User: The target is a DUF2147 domain-containing protein from Bacteroidota, and the starting binder is a nanobody, numbered sequentially along its chain.
Target sequence: MKAVSILVLLLATFTLQAQDIFGKWKTIDDNTGKPRSVVEIYEKDGKAYGKILKLFREPGEDPDPICDECTDYRKNQRVIGMTIITDMVRDGDEWEDGEILDPENGKVYDCKLWVEDGKLKVRGYVAFFFRTQTWLPYTGE
Starting nanobody: QVQLVESGGGLVQPGRSLRLSCAASGYKRPGRAMAWYRQAPGKQRELVASIMRSGETGYADSVKGRFTISRDNGKNTVYLQMNSLKPEDTAVYYCNVYYKDYWGQGTQVTVSS

Here is the predicted structure of the unmutated complex.
């Protein structure tokens, strides 16, 4: 009977992983409400990264764009397959101290990520303002 | 553990200057986005100035042209140069990571004749 009580305590510690940022997320344009891409968030060497897997193109848009406005190693590279979230560090329930690239304008912002109600919150910062986007779980649709 | 220690406050006459310092420890990477906030008696805490990892700065309208935020990444220290001080600048000043809620004791600035 005593060994059963110890096992129950260990099971309670795994609930923290249910709120994590990892997986595939559908990015949503906050002005139109339309999906723009699928981003996979993964961990490497204790940090989190995000890679574009797929773009949702409107009629007349380039189906395979490059980042011609980028100013770093991503300049003129294909947007599909590009790592746009870099070097995120866990702080409790949030991931912070990393960056997000907007491949349409080549700008890089300080970034914070957290999960709220099964949705990914993505906050980008400029010096006196921030904007938070909500990304939805991607199930292959 | 992250620790933020503000210093450099005091009592000064209107039109004078002060320089606040914020020493940070416990961070593994220097150059994080940092900010100065202030809270006057009976008012909500407000963002005064920020400095991003890129070096981009931002200011509240009430302090533009008078206050300057800067940092020394080698010392892990952020500064707020406050020129042309006015009585309405009287407050407790806090430094923090721009998007975090670590609050210490702050440093009192009092502008009075």
The structures and the binding outcomes here are all computed predictions; nothing has been measured in the laboratory. The first change is Met52Ala, in CDR2. How does that mutant fare?

Model: It ranks worse than the baseline, which is still the starting design. Met52 lies against the target's Asp110, Tyr125, Val126 and Ala127. The model gives no reliable placement for Ala52, so its new contacts are unknown. A likely reason is size: alanine is too short to fill the space that methionine's long, nonpolar side chain covers.

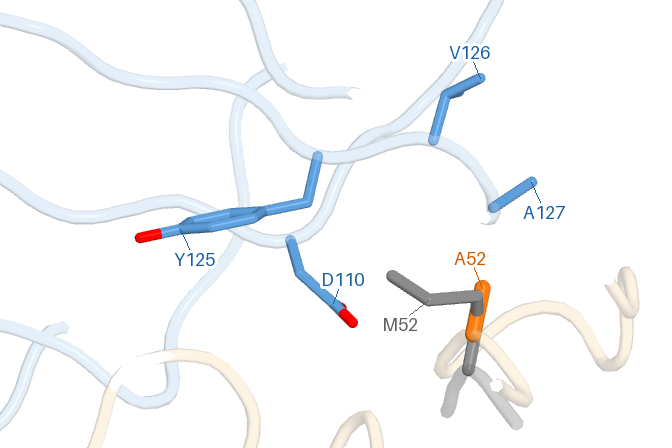
Met52Ala, with the target's Asp110, Tyr125, Val126 and Ala127; the old side chain is gray, the new one orange and the target's residues blue. Throughout, dashed lines are the polar contacts of just the one model drawn; the discussion ignores those that don't recur across predictions.

User: Next is Tyr98Leu, in CDR3, again made on the starting design. Does leucine serve there?

Model: This mutant is a poorer predicted binder than the baseline. Tyr98 rests against the target's Tyr125 and Ala127, and its side chain hydrogen-bonds to the backbone of Val126 and Phe129. Where Leu98 would settle is uncertain. Leucine is greasy enough for the nonpolar contacts but has no hydroxyl, so the loss of hydrogen bonding probably contributes.

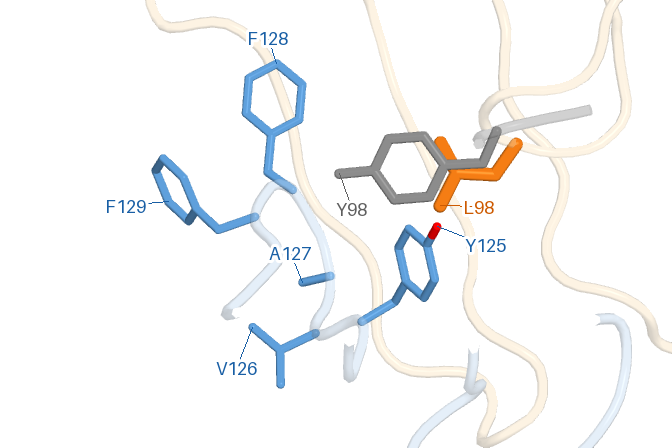
Tyr98Leu, with the target's Tyr125, Val126, Ala127, Phe128 and Phe129.

User: In CDR1, Arg29His swaps one basic residue for another. What happens?

Model: The change is predicted to diminish binding. Arg29 hydrogen-bonds to the backbone of the target's Asp87 and Asp97, although it also sits near Lys47, which carries the same charge. No dependable contacts can be read for His29. Histidine is shorter and mostly uncharged at neutral pH, so it is probably a weaker partner for this acidic stretch.

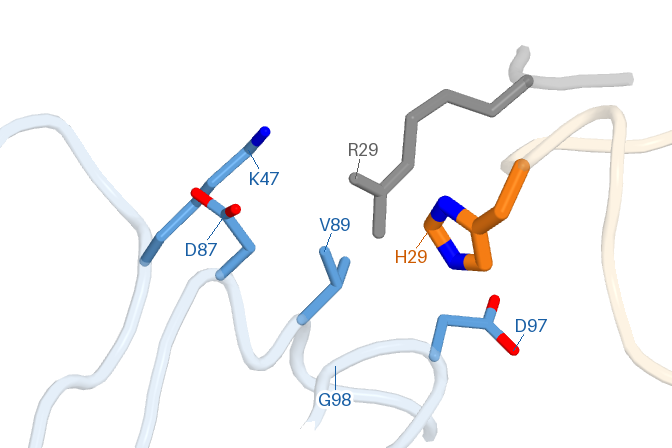
Arg29His, with the target's Lys47, Asp87, Val89, Asp97 and Gly98.

User: Tyr59Phe, near the end of CDR2, removes a single hydroxyl. Does that matter?

Model: Hardly: the mutant ranks about level with the baseline, which stays as it was. Tyr59 only grazes the target's Phe128, and Phe59 does the same. Elsewhere, Tyr98 gains a hydrogen bond to the backbone of Phe128, while Arg29 loses its bond to Asp87, Arg53 its salt bridge with Asp110, and Tyr99 its contact with Glu96. The hydroxyl seems to do little at this edge.

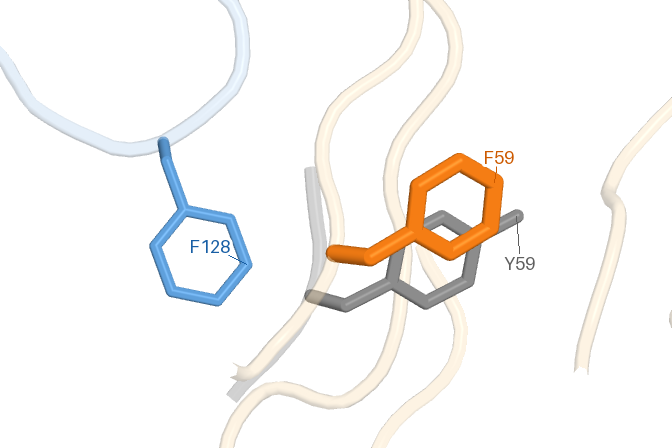
Tyr59Phe, beside the target's Phe128.

User: Ser50Ile puts a larger, nonpolar side chain in CDR2. How does it rank?

Model: It ranks worse. The small Ser50 hydrogen-bonds through its side chain to the backbone of the target's Ala127. Ile50 cannot make that bond, and its own position is not predicted with confidence. The added bulk of a branched side chain, in a spot that held a small one, is a plausible cause.

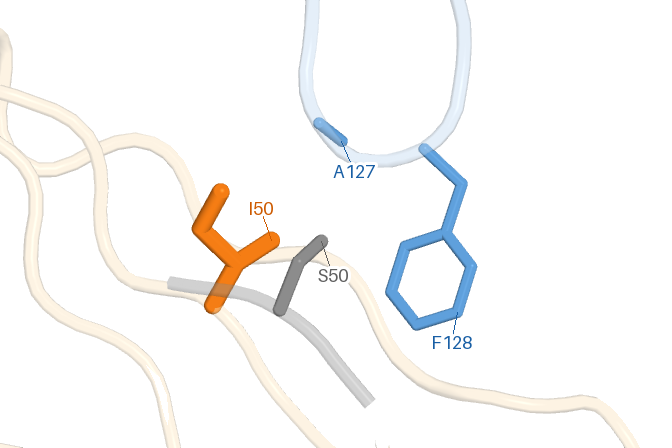
Ser50Ile, with the target's Ala127 and Phe128.

User: Now two CDR3 changes together, Tyr99Glu and Tyr102Gly. What does the pair do?

Model: The pair is expected to make a weaker binder than the baseline. Tyr99 lies against the target's Glu96, Lys112 and Tyr125, its side chain hydrogen-bonds to the backbone of Asp97, and its own backbone pairs with Lys112. Tyr102 makes only slight contact with Asp91. Neither new residue is placed clearly. Glu99 would trade an aromatic ring for a negative charge near acidic residues, which looks unfavorable, but the two effects cannot be separated here.

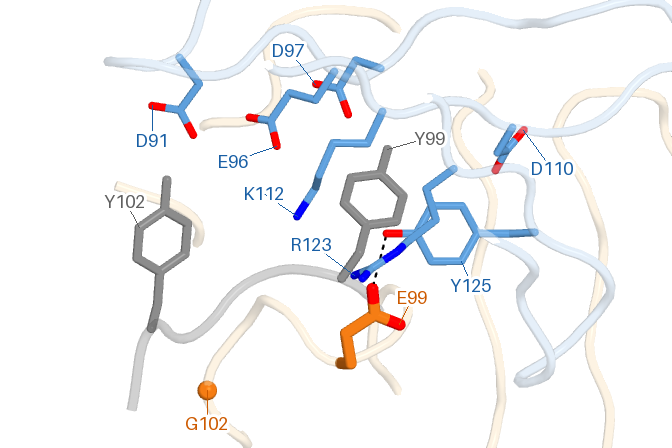
Tyr99Glu and Tyr102Gly, with target residues including Asp91, Glu96, Asp97, Lys112 and Tyr125.

User: What if position 99 becomes positive instead? This mutant carries Tyr59Phe and Tyr99Arg.

Model: It too is predicted to bind less well than the baseline. Tyr59Phe alone made almost no difference, so suspicion falls on Tyr99Arg, though the two could interact. Arginine's charge might suit the target's Glu96 and Asp97, yet that does not rescue the mutant, and its contacts are unresolved. Losing the aromatic ring beside Tyr125 is the likelier problem.

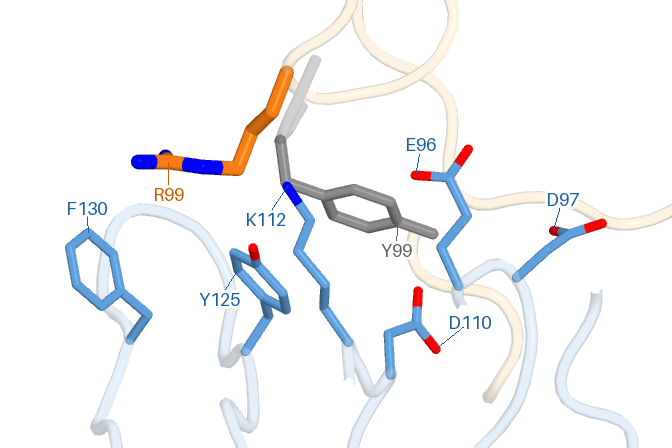
Tyr99Arg, with target residues including Glu96, Asp97, Lys112, Tyr125 and Phe130.

User: Back to CDR1, where Arg32Asp reverses a charge. What is the result?

Model: The change is predicted to destabilize the complex. Arg32 forms salt bridges with the target's Glu96 and Asp97 and lies against Asp97. The pose of Asp32 is unclear, but a negative side chain facing two negative residues should be repelled where arginine was attracted.

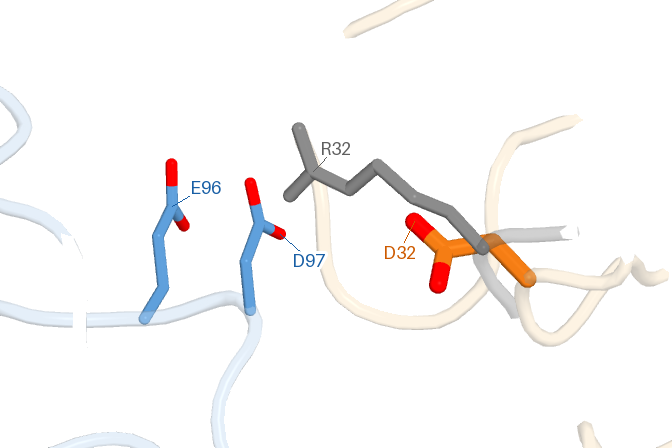
Arg32Asp, facing the target's Glu96 and Asp97.

User: Arg29 gets a second test with Arg29Tyr. Can an aromatic residue take over there?

Model: Not according to the prediction, which ranks this mutant worse. Arg29 reaches the backbone of the target's Asp87 and Asp97, and no trustworthy contacts replace that for Tyr29. Tyrosine can still hydrogen-bond but has no positive charge. With Arg29His also ranking worse, a long, fully charged side chain appears to suit this site best.

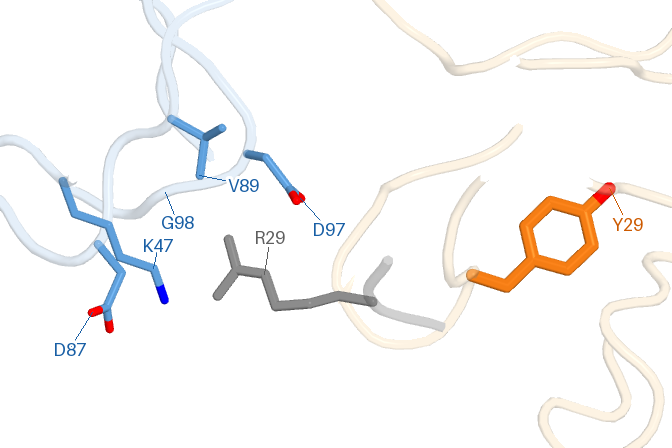
Arg29Tyr, laid onto the earlier design's pose, with the target's Lys47, Asp87, Val89, Asp97 and Gly98.

User: One residue earlier in CDR1, Lys28Ile replaces a charge with a nonpolar side chain. What does that do?

Model: The mutant ranks better and becomes the new baseline, so Ile28 is carried forward. The contacts don't explain why: neither Lys28 nor Ile28 touches the target steadily, and elsewhere Arg53 loses its salt bridge with Asp110 and Tyr99 its contact with Glu96. The benefit may be indirect, but that remains a guess.

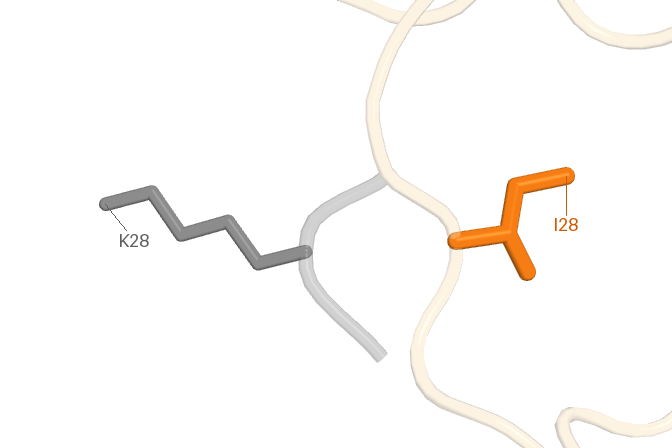
Lys28Ile, with the old binder laid onto the new pose; no target residue is close enough to be drawn.

User: On that baseline, Gly58His adds a ring in CDR2. How does it fare?

Model: Far worse. Gly58 lightly touches the target's Ala127 and Phe128, and there is no clear prediction of where His58 goes. Glycine has no side chain at all, so the probable difficulty is fitting an imidazole ring into a close approach.

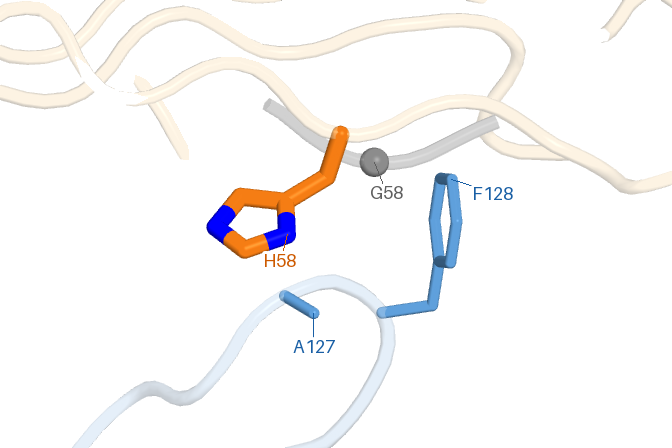
Gly58His, with the target's Ala127 and Phe128.

User: Ala33Ile enlarges a small CDR1 residue. What is its outcome?

Model: This is another much poorer predicted binder, and the baseline is unchanged. Ala33 just brushes the target's Asp110. Ile33 cannot be positioned with confidence, but a bulkier side chain probably crowds its surroundings, and its nonpolar surface offers nothing to an aspartate.

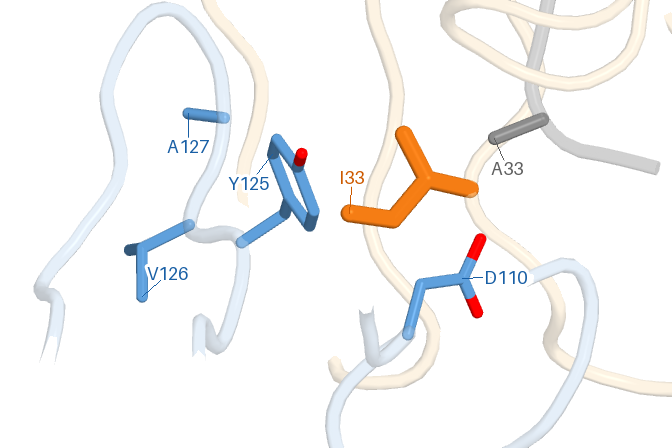
Ala33Ile, with the target's Asp110, Tyr125, Val126 and Ala127.

User: Arg32Lys keeps the positive charge that Arg32Asp reversed. Is charge enough?

Model: Apparently not, since this mutant also ranks worse. Arg32 bridges the target's Glu96 and Asp97, while the contacts of Lys32 are left unsettled. Lysine's charge sits on a single amine; arginine's broader group can engage more partners at once, which may be what this acidic pair favors.

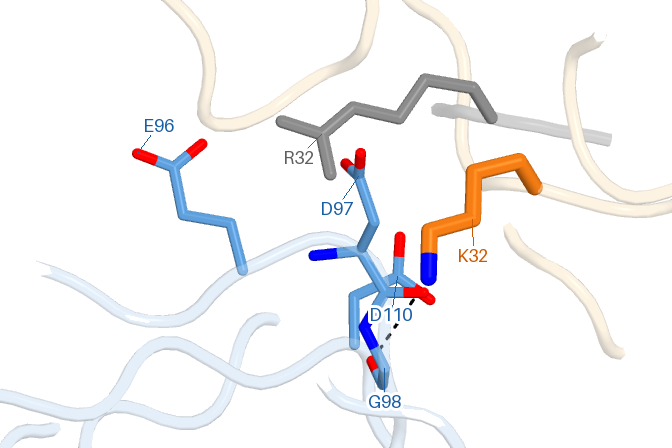
Arg32Lys, with the target's Glu96, Asp97, Gly98 and Asp110.

User: In CDR2, Ser54Arg introduces a long, charged side chain. What follows?

Model: The change is predicted to boost binding, and the mutant becomes the baseline, now carrying Ile28 and Arg54. Ser54 has no steady contact with the target. Arg54 forms a salt bridge with Glu99 and lies along Val108, despite sitting near the like-charged Arg74. Tyr99 also gains contacts with Glu96 and Lys112, while Arg53 gives up its salt bridge with Glu99. The new charge pairing is a reasonable explanation.

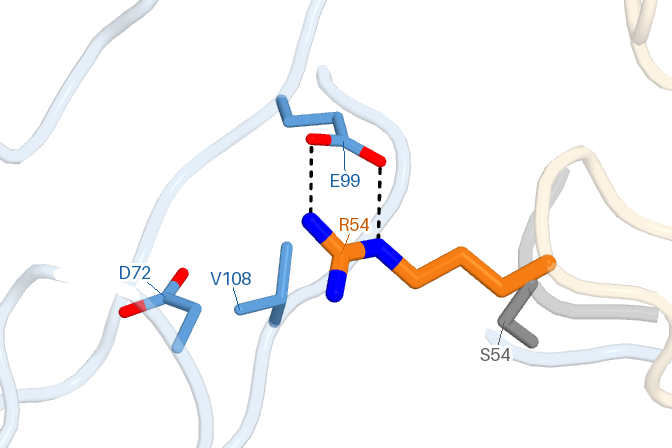
Ser54Arg, with the target's Asp72, Glu99 and Val108.

User: Position 99 returns with Tyr99Phe, which keeps the ring and drops the hydroxyl. Where does it rank?

Model: About even with the baseline, which therefore stays. Phe99 keeps the backbone hydrogen bond to the target's Lys112 and the contact with Tyr125. It exchanges contacts with Glu96 and Lys112 for ones with Arg123 and Phe130. Nearby, Arg32 gains contact with Glu96, Ser50 with Phe128, and Arg53 a backbone bond to Asp110, while Glu56 leaves Ala127. The aromatic ring seems to matter more here than the hydroxyl.

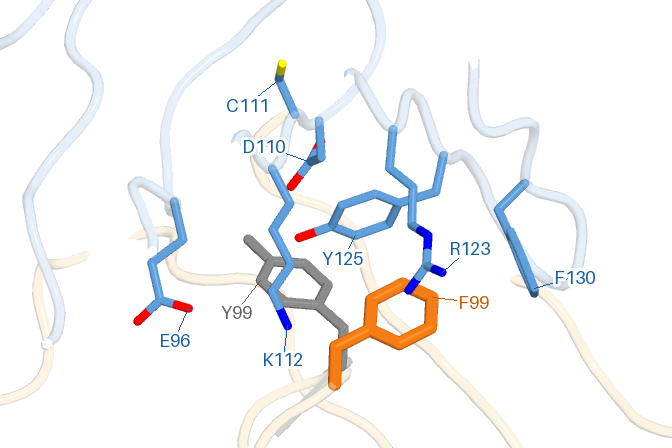
Tyr99Phe, with target residues including Glu96, Lys112, Arg123, Tyr125 and Phe130.

User: The same Tyr99Phe is now paired with Ser50Gly. How does the double mutant do?

Model: It is a better predicted binder and replaces the baseline. Gly50 gives up serine's hydrogen bond to the backbone of the target's Ala127 and has no steady contact of its own. Phe99 again meets Arg123, Tyr125 and Phe130. Arg53 gains a backbone bond to Asp110 and Arg54 a contact with Glu99, while Glu56 loses Ala127. Since Tyr99Phe alone changed little, Ser50Gly probably helps in this setting, perhaps by relieving crowding, but it was never tested alone.

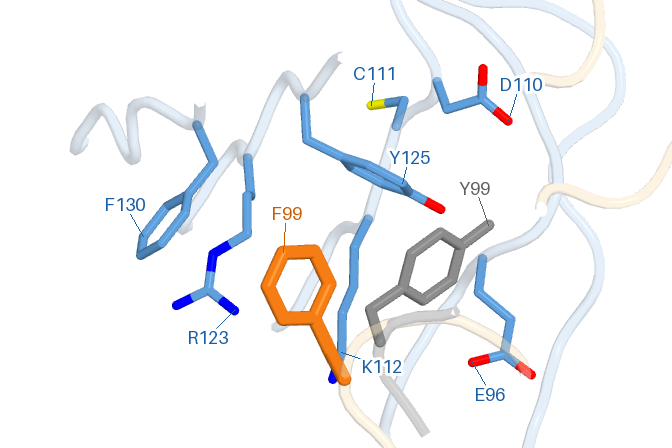
Tyr99Phe in the double mutant, with target residues including Glu96, Lys112, Arg123, Tyr125 and Phe130.

User: Which design is best overall, and how does it compare with the start?

Model: That last double mutant is the best. It carries Lys28Ile, Ser50Gly, Ser54Arg and Tyr99Phe, and it ranks far better than the starting design, though its modelled interface is only moderately certain.
Best design: QVQLVESGGGLVQPGRSLRLSCAASGYIRPGRAMAWYRQAPGKQRELVAGIMRRGETGYADSVKGRFTISRDNGKNTVYLQMNSLKPEDTAVYYCNVYFKDYWGQGTQVTVSS

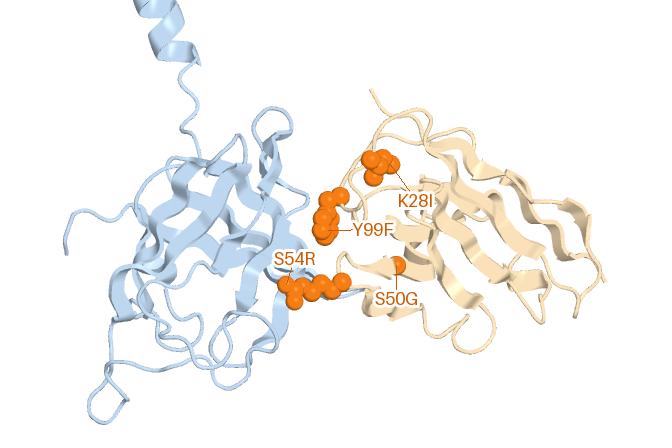
The whole final complex, with the target pale blue, the binder pale orange and the side chains that differ from the start shown as orange spheres.

User: What, then, does this target want from a binder?

Model: The predictions favor two kinds of contact. The target's acidic residues, Asp87, Asp91, Glu96, Asp97 and Glu99, call for positive side chains. Arginine is favored at 29 and 32, where every substitute tried ranks worse, and at 54, where it improves on serine. Arg53 and Lys100 also make salt bridges here, but neither was varied.

The nonpolar and aromatic stretch around Tyr125, Val126, Ala127, Phe128 and Phe130 favors Met52 and Tyr98, and an aromatic residue at 99. Tyrosine and phenylalanine rank alike there, while the mutants with glutamate or arginine rank worse, each alongside a second change.

Small residues look best at 33, 50 and 58, where every larger side chain tried ranks worse, two of them by a wide margin. Glycine at 50 looks promising, with the doubt that it was only seen beside Phe99. The things to avoid are negative charge facing the acidic patch, bulk at those tight positions, and trimming the side chains that cover the nonpolar stretch. Isoleucine at 28 is also favored, for reasons the contacts don't reveal.